# A minibinder against a bacterial PadR-family transcriptional regulator

Target sequence: MPTTATQLGLLQGTLDVLVLKALSWGPQHGHAVARLIRSSTDGAFEVLDGSLYAALHRMEERGWVEAEWGLSDRGKRAKFYRLTASGRQQLRAEVSAWQKYAVAVGKMLGAVAQPA

Starting binder sequence: SLSEREKEEFLFGVIAPEIFYYNPNASDEEIARLLREKARTDLGRTLSPEEIGEIIARGRRYIAENQAALAAQ

Modelled complex:
Amino acid sequence: MPTTATQLGLLQGTLDVLVLKALSWGPQHGHAVARLIRSSTDGAFEVLDGSLYAALHRMEERGWVEAEWGLSDRGKRAKFYRLTASGRQQLRAEVSAWQKYAVAVGKMLGAVAQPA
Amino acid sequence: SLSEREKEEFLFGVIAPEIFYYNPNASDEEIARLLREKARTDLGRTLSPEEIGEIIARGRRYIAENQAALAAQ
Repeated sequence: MPTTATQLGLLQGTLDVLVLKALSWGPQHGHAVARLIRSSTDGAFEVLDGSLYAALHRMEERGWVEAEWGLSDRGKRAKFYRLTASGRQQLRAEVSAWQKYAVAVGKMLGAVAQPA
Repeated sequence: SLSEREKEEFLFGVIAPEIFYYNPNASDEEIARLLREKARTDLGRTLSPEEIGEIIARGRRYIAENQAALAAQ
């Protein structure tokens, strides 16, 4: 069941800021990232495992995220992802870009007053 | 300048998570001091005690929920 290129591309752009935000409070394993995104958006975003893994891999390639093995509270080995300093700078940039995006979309729809 | 909604997005999306991340053992008083300082410096915003309390409560809850999720692995 492939998604359309437009839908997937838009999801990837939106997914980046969501993943960075989910990791902003501290390290998380991958399934916890997906669950946090779903719960924090009241189910509005459903993050497929393939899309999440691709985003995390891309973010690792760009140096925004690091993966490492550690021990859970139960003593089991678990793969954790954490933001780097570069990733925190990217999170700031993505929030700003989203704000500009939201204003621009609102202008096309004729519904948004300009910020002071 | 940023709208009030945009300032809140920076507060909850960027500033508070960073403060909690780099100060994992800090008291609520120290977190509050850092929040006040950073909001003023970065956003030109003076936070009320009620806003500070809400930010801290939400941050502690997110962190506790994430820790509980990790423990369930």

The site on this regulator combined a helical face, bearing R88, R92, V95 and Q99, with the stretch from S24 to H29 and nearby F80. The 73-residue binder laid helix 1 along the helical face and helix 3 along the W25–H29 loop, with both helices meeting the target's W25.

All structures and binding outcomes here came from computation, not experiment. Each trial mutated the binder and was compared with the best design so far, called the reference.

## Trial 1: Y62R

Y62R was predicted to enhance binding. In helix 3, Y62 had rested against the target's W25 and L36. Arginine kept only the W25 contact, while the binder's N66 and L70 made new contacts with the target's P27 and Q28. This closer fit to the loop may have outweighed placing a positive charge near the target's K21. The variant became the reference.

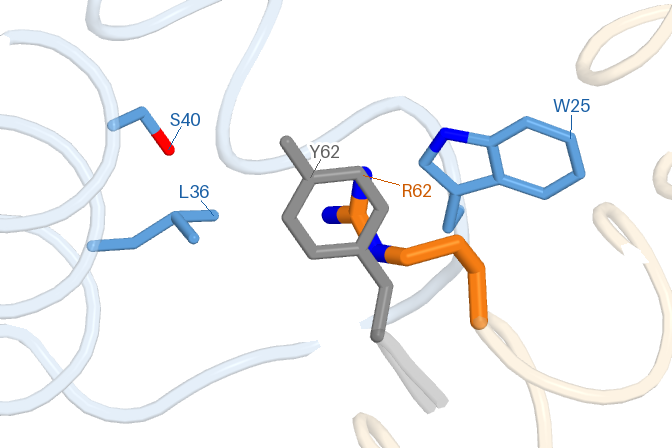
Y62R beside W25, L36 and S40, with the old side chain gray, the new one orange and target residues blue. Dashes in these pictures mark polar contacts in a single prediction; the discussion ignores those that don't recur across predictions.

## Trial 2: R62K+A71E

The R62K+A71E variant bound better in the prediction, and both mutations were kept. Lysine still lay against the target's W25 but no longer crowded the like charge of K21. Position 71, late in helix 3, only grazed the target's D73 before and after. Reduced repulsion was a plausible cause, though neither mutation was isolated.

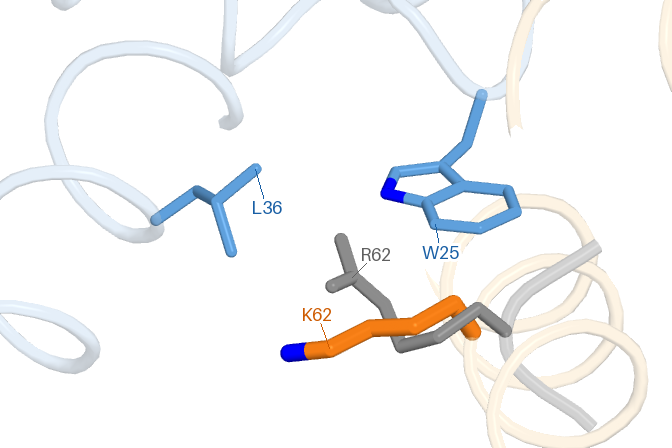
R62K with the target's W25 and L36.

## Trial 3: E9S+L70E

With E9S+L70E, the modelled association deteriorated sharply. Serine preserved the hydrogen bond from helix 1 to the target's Q99. At position 70, however, leucine had covered the target's Q28, H29 and F80, whereas glutamate retained only F80 and approached the negatively charged D73. The binder's N66 also lost its bond to the target's P27. L70E seemed the likelier culprit, and neither mutation was kept.

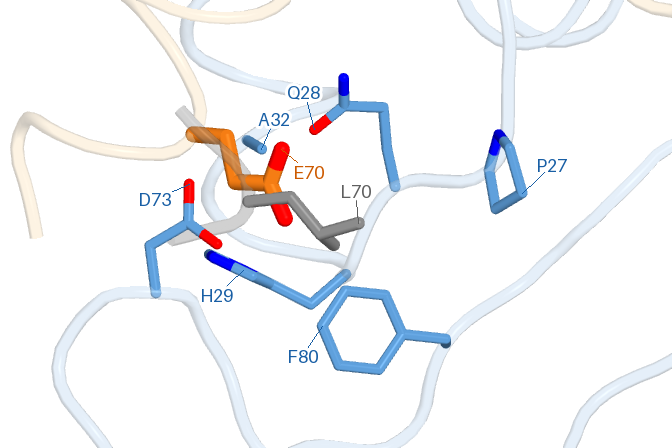
L70E among the target's P27, Q28, H29, D73 and F80.

## Trial 4: F12L

For F12L, the computed outcome was essentially flat. The helix 1 phenylalanine had leaned on the target's W25, which the smaller leucine scarcely reached. The binder's N66 gained contact with that tryptophan, perhaps compensating. The reference kept F12.

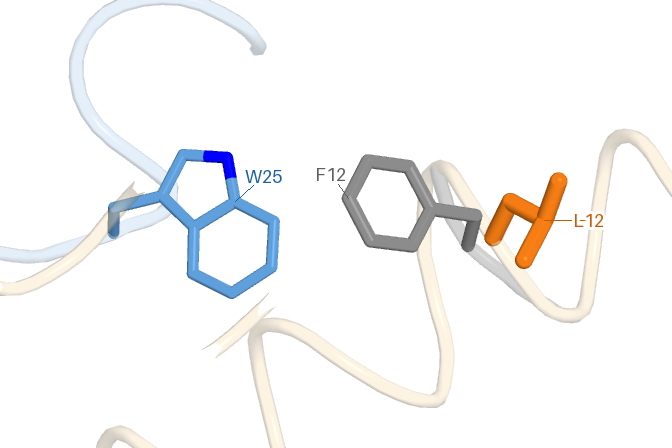
F12L next to the target's W25.

## Trial 5: L2N+K62E

According to the prediction, L2N+K62E bound better than the reference, which it replaced. Position 2 remained peripheral, brushing the target's V103 instead of Q99. E62 lay against the target's W25 as lysine had, and the binder's L70 gained a backbone hydrogen bond to Q28. A negative charge may have suited the neighborhood of the target's K21, but no salt bridge appeared, and L2N could also have contributed.

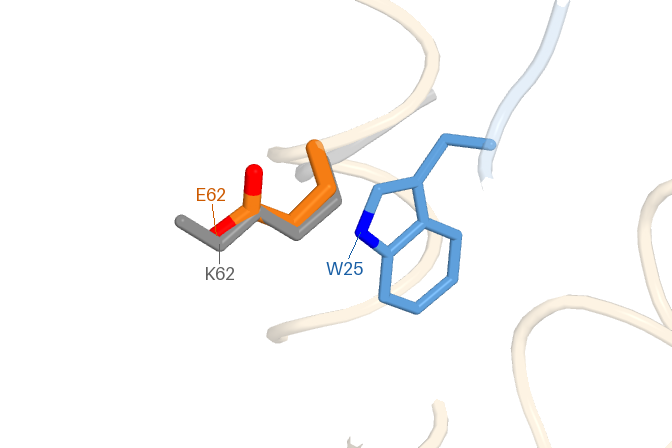
K62E beside the target's W25.

## Trial 6: I63M+L70F

I63M+L70F left predicted binding about the same and was not adopted. Methionine took over isoleucine's contact with the target's W25. F70 kept contact with the target's Q28 and F80, traded H29 for P27, and lost the backbone bond to Q28. Both helix 3 positions apparently allowed some variation in hydrophobic shape.

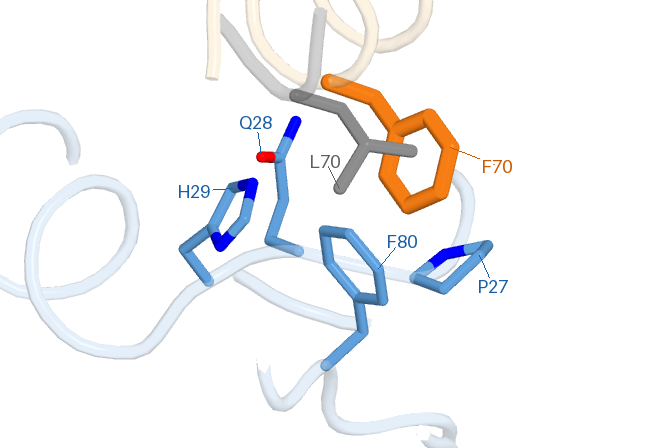
L70F against the target's P27, Q28, H29 and F80.

## Trial 7: Y21E

The Y21E variant was expected to bind far worse and was dropped. In helix 1, Y21 had spanned the target's G26 and R88. No reliable bound arrangement emerged for the variant. Although glutamate can pair with arginine, it probably could not replace the broad ring lying across this surface.

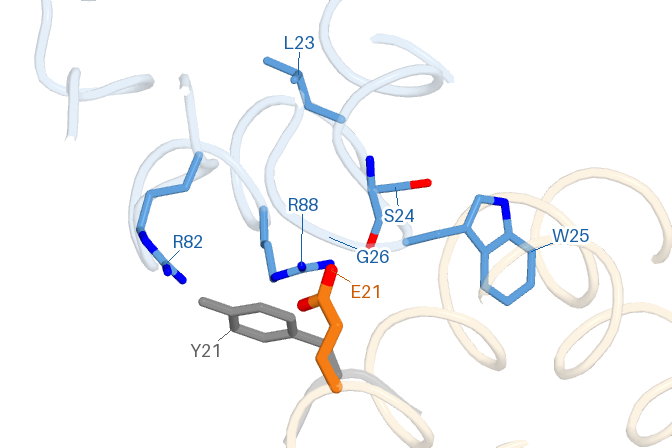
Y21E laid onto the reference's pose, near the target's W25, G26, R82 and R88.

## Trial 8: P17G+E18L

With P17G+E18L, predicted association fell steeply, and the pair was discarded. The binder's P17 had nestled against the target's S24 and W25, and E18 against R88. The variant could not be placed with confidence. Glycine removed a rigid nonpolar ring and leucine removed a charge that complemented arginine, so either could have been responsible.

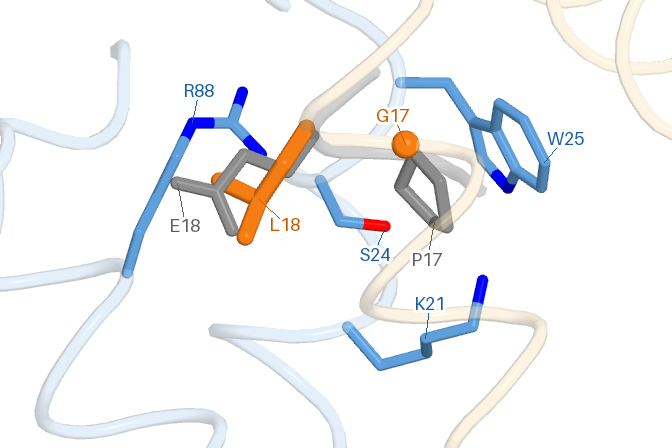
P17G+E18L laid onto the reference's pose, with the target's K21, S24, W25 and R88.

## Trial 9: F10Y+E71T

The computed outcome of F10Y+E71T was strongly negative, so the reference stood. The binder's F10 had sat against the target's R92, V95, S96 and Q99, all of which tyrosine only skimmed. A salt bridge from D42 in binder helix 2 to the target's R92 also vanished. Position 71 stayed marginal, suggesting that tyrosine's added hydroxyl disturbed a close fit.

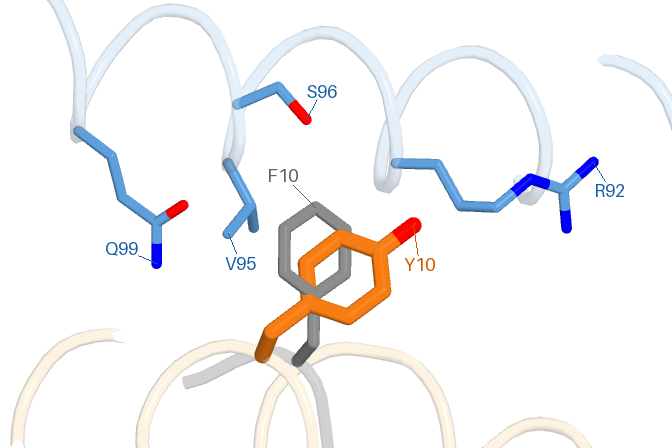
F10Y facing the target's R92, V95, S96 and Q99.

## Trial 10: A16K

According to the prediction, A16K bound far worse, and it was rejected. This helix 1 alanine had made only glancing contact with the target's W25, yet the variant had no dependable pose. Lost contacts did not explain the result. A long, charged side chain may have crowded the interface or the binder's own fold.

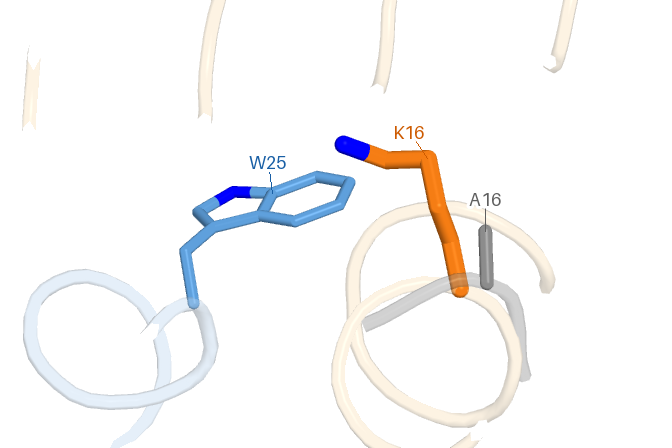
A16K laid onto the reference's pose beside the target's W25.

## Trial 11: F12W+E62Y

F12W+E62Y greatly diminished predicted binding and was set aside. Like F12 in this reference, W12 hardly touched the target's K21 and W25. The restored Y62 again reached the target's L36 as well as W25, while the binder's N66 and L70 lost backbone bonds to Q28. This roughly reversed trial 1 and suggested that tyrosine drew helix 3 off the loop, although F12W could not be excluded.

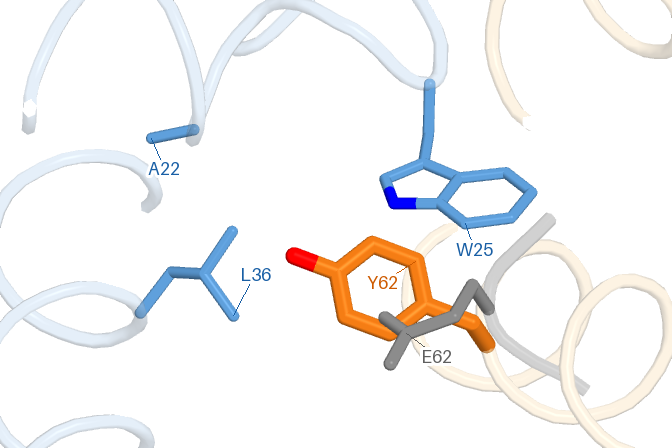
E62Y with the target's A22, W25 and L36.

## Trial 12: P17E

The P17E variant was a far poorer binder in the model and was not retained. Proline's contacts with the target's S24 and W25 gave way to an uncertain pose. Together with trial 8, this suggested that the position needed proline's compact nonpolar ring, its effect on the shape of helix 1, or both.

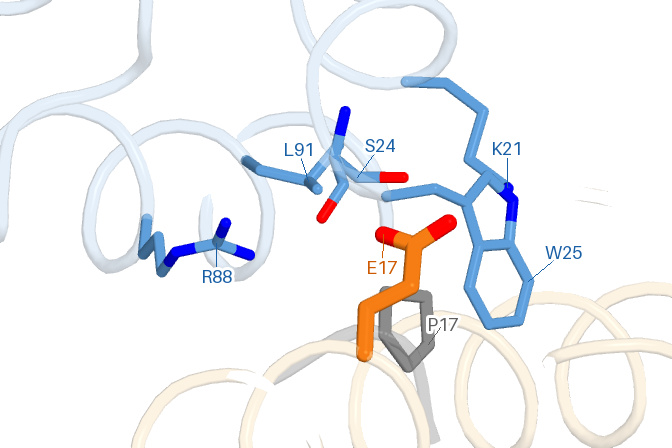
P17E laid onto the reference's pose, near the target's K21, S24, W25, R88 and L91.

## Trial 13: F10R+F12W

With F10R+F12W, the computed association weakened severely, and both mutations were dropped. No trustworthy pose remained. Arginine would have replaced F10's snug contact with the target's helix by a positive charge beside R92. Position 12 had offered little contact to lose, but W12 also featured in trial 11 and may have added to the harm.

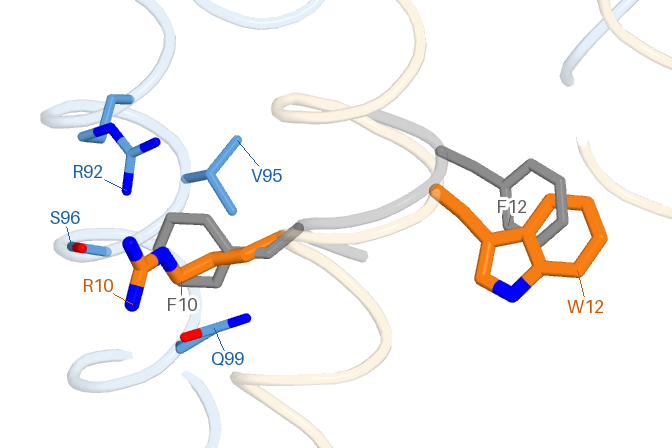
F10R+F12W laid onto the reference's pose, with the target's R92, V95, S96 and Q99.

## Trial 14: N66Y

For N66Y, the predicted outcome was heavily unfavorable, and asparagine stayed. From helix 3, N66 had touched the target's G26 and hydrogen-bonded to Q28 and the P27 backbone. Tyrosine lay instead against the target's A22, W25 and L36, and the binder's L70 lost its hold on Q28. The new nonpolar contacts apparently could not replace a small amide's bonds to the loop.

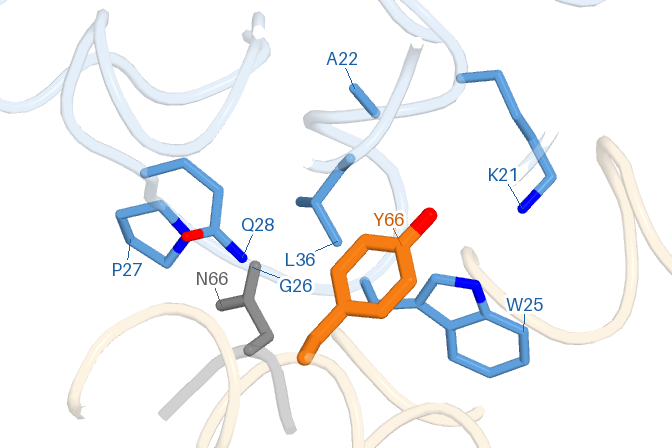
N66Y among the target's A22, W25, G26, P27, Q28 and L36.

## Trial 15: E6T+F10A

According to the prediction, E6T+F10A bound much worse than the reference, which was unchanged. In helix 1, E6 had rested on the target's Q99 and formed a backbone hydrogen bond with it. The variant found no convincing pose. Removing F10's ring probably left the surface around the target's V95 uncovered, though the share due to E6T was unknown.

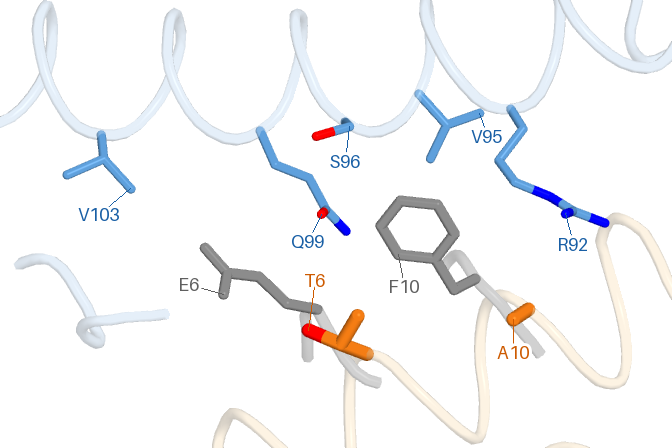
E6T+F10A with the target's R92, V95, S96, Q99 and V103.

## Trial 16: E9L+A69L

E9L+A69L diminished predicted binding and was not carried forward. L9 exchanged a hydrogen bond to the target's Q99 for packing against W98 and Q99. In helix 3, A69 had brushed the target's Q28 and H29, whereas leucine reached L36. Either the lost bond or a shift of helix 3 could have outweighed the added hydrophobic contact.

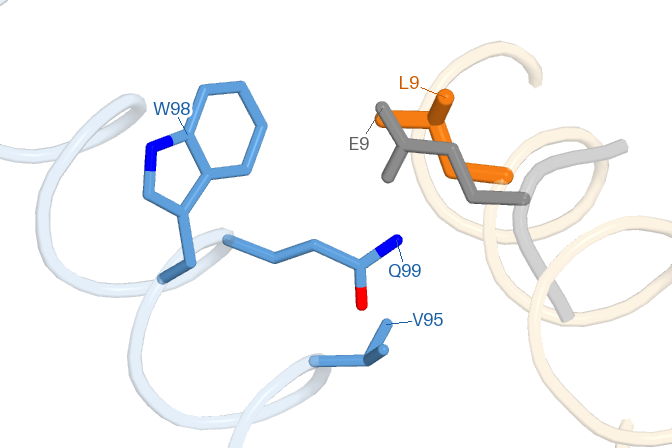
E9L beside the target's V95, W98 and Q99.

## Trial 17: E6D+F10Y

The E6D+F10Y variant fared far worse in the calculation and was dropped. D6 preserved glutamate's contacts with the target's Q99. Y10 hydrogen-bonded to the target's R92 and lay against it, but gave up V95, S96 and Q99. As in trial 9, the likely problem was a tyrosine that could not sit where phenylalanine had.

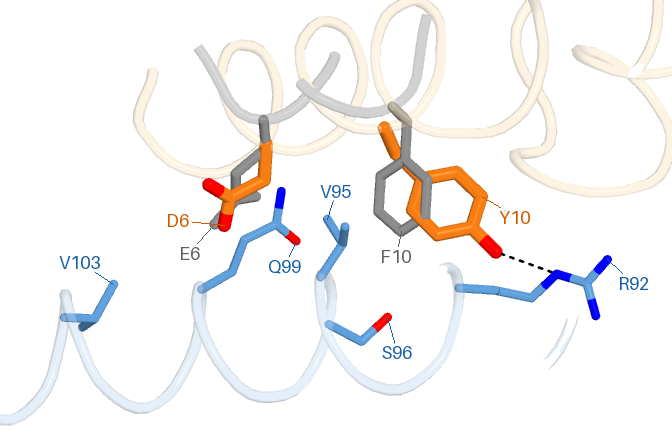
E6D+F10Y with the target's R92, V95, S96, Q99 and V103.

## What the predictions favored

The best design came from trial 5 and carried L2N+Y62E+A71E. Its interface was modelled with confidence, and it was predicted to bind far better than the starting design.

Final binder sequence: SNSEREKEEFLFGVIAPEIFYYNPNASDEEIARLLREKARTDLGRTLSPEEIGEIIARGRREIAENQAALEAQ

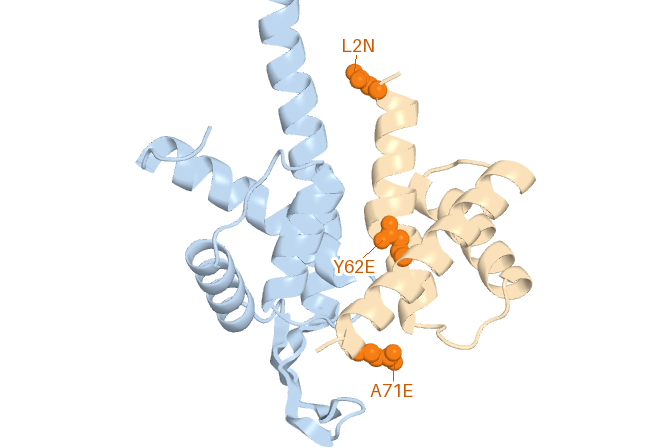
The whole final complex, with the target pale blue, the binder pale orange and side chains that differ from the start as orange spheres.

On helix 1, the predictions favored phenylalanine at position 10 against the target's R92–Q99 face, proline at 17 against S24 and W25, and tyrosine's broad ring at 21 across G26 and R88. Alanine was preferred to lysine at 16. The binder's E6 and E9 engaged the target's Q99, and E18 and D42 met R88 and R92, although none was tested alone.

On helix 3, the predictions favored hydrogen bonding to the target's P27 and Q28 through N66, with hydrophobic side chains at 63 against W25 and at 70 against F80. Position 62 did best with a flexible, charged side chain beside W25, glutamate in the best design.

The changes to avoid, on this computed evidence, were replacing F10 even with tyrosine, adding charge at 16, 17, 21 or 70, and placing tyrosine at 62 or 66. Variants that reached toward the target's L36 consistently scored below their reference, suggesting that helix 3 served best when seated on the W25–H29 loop.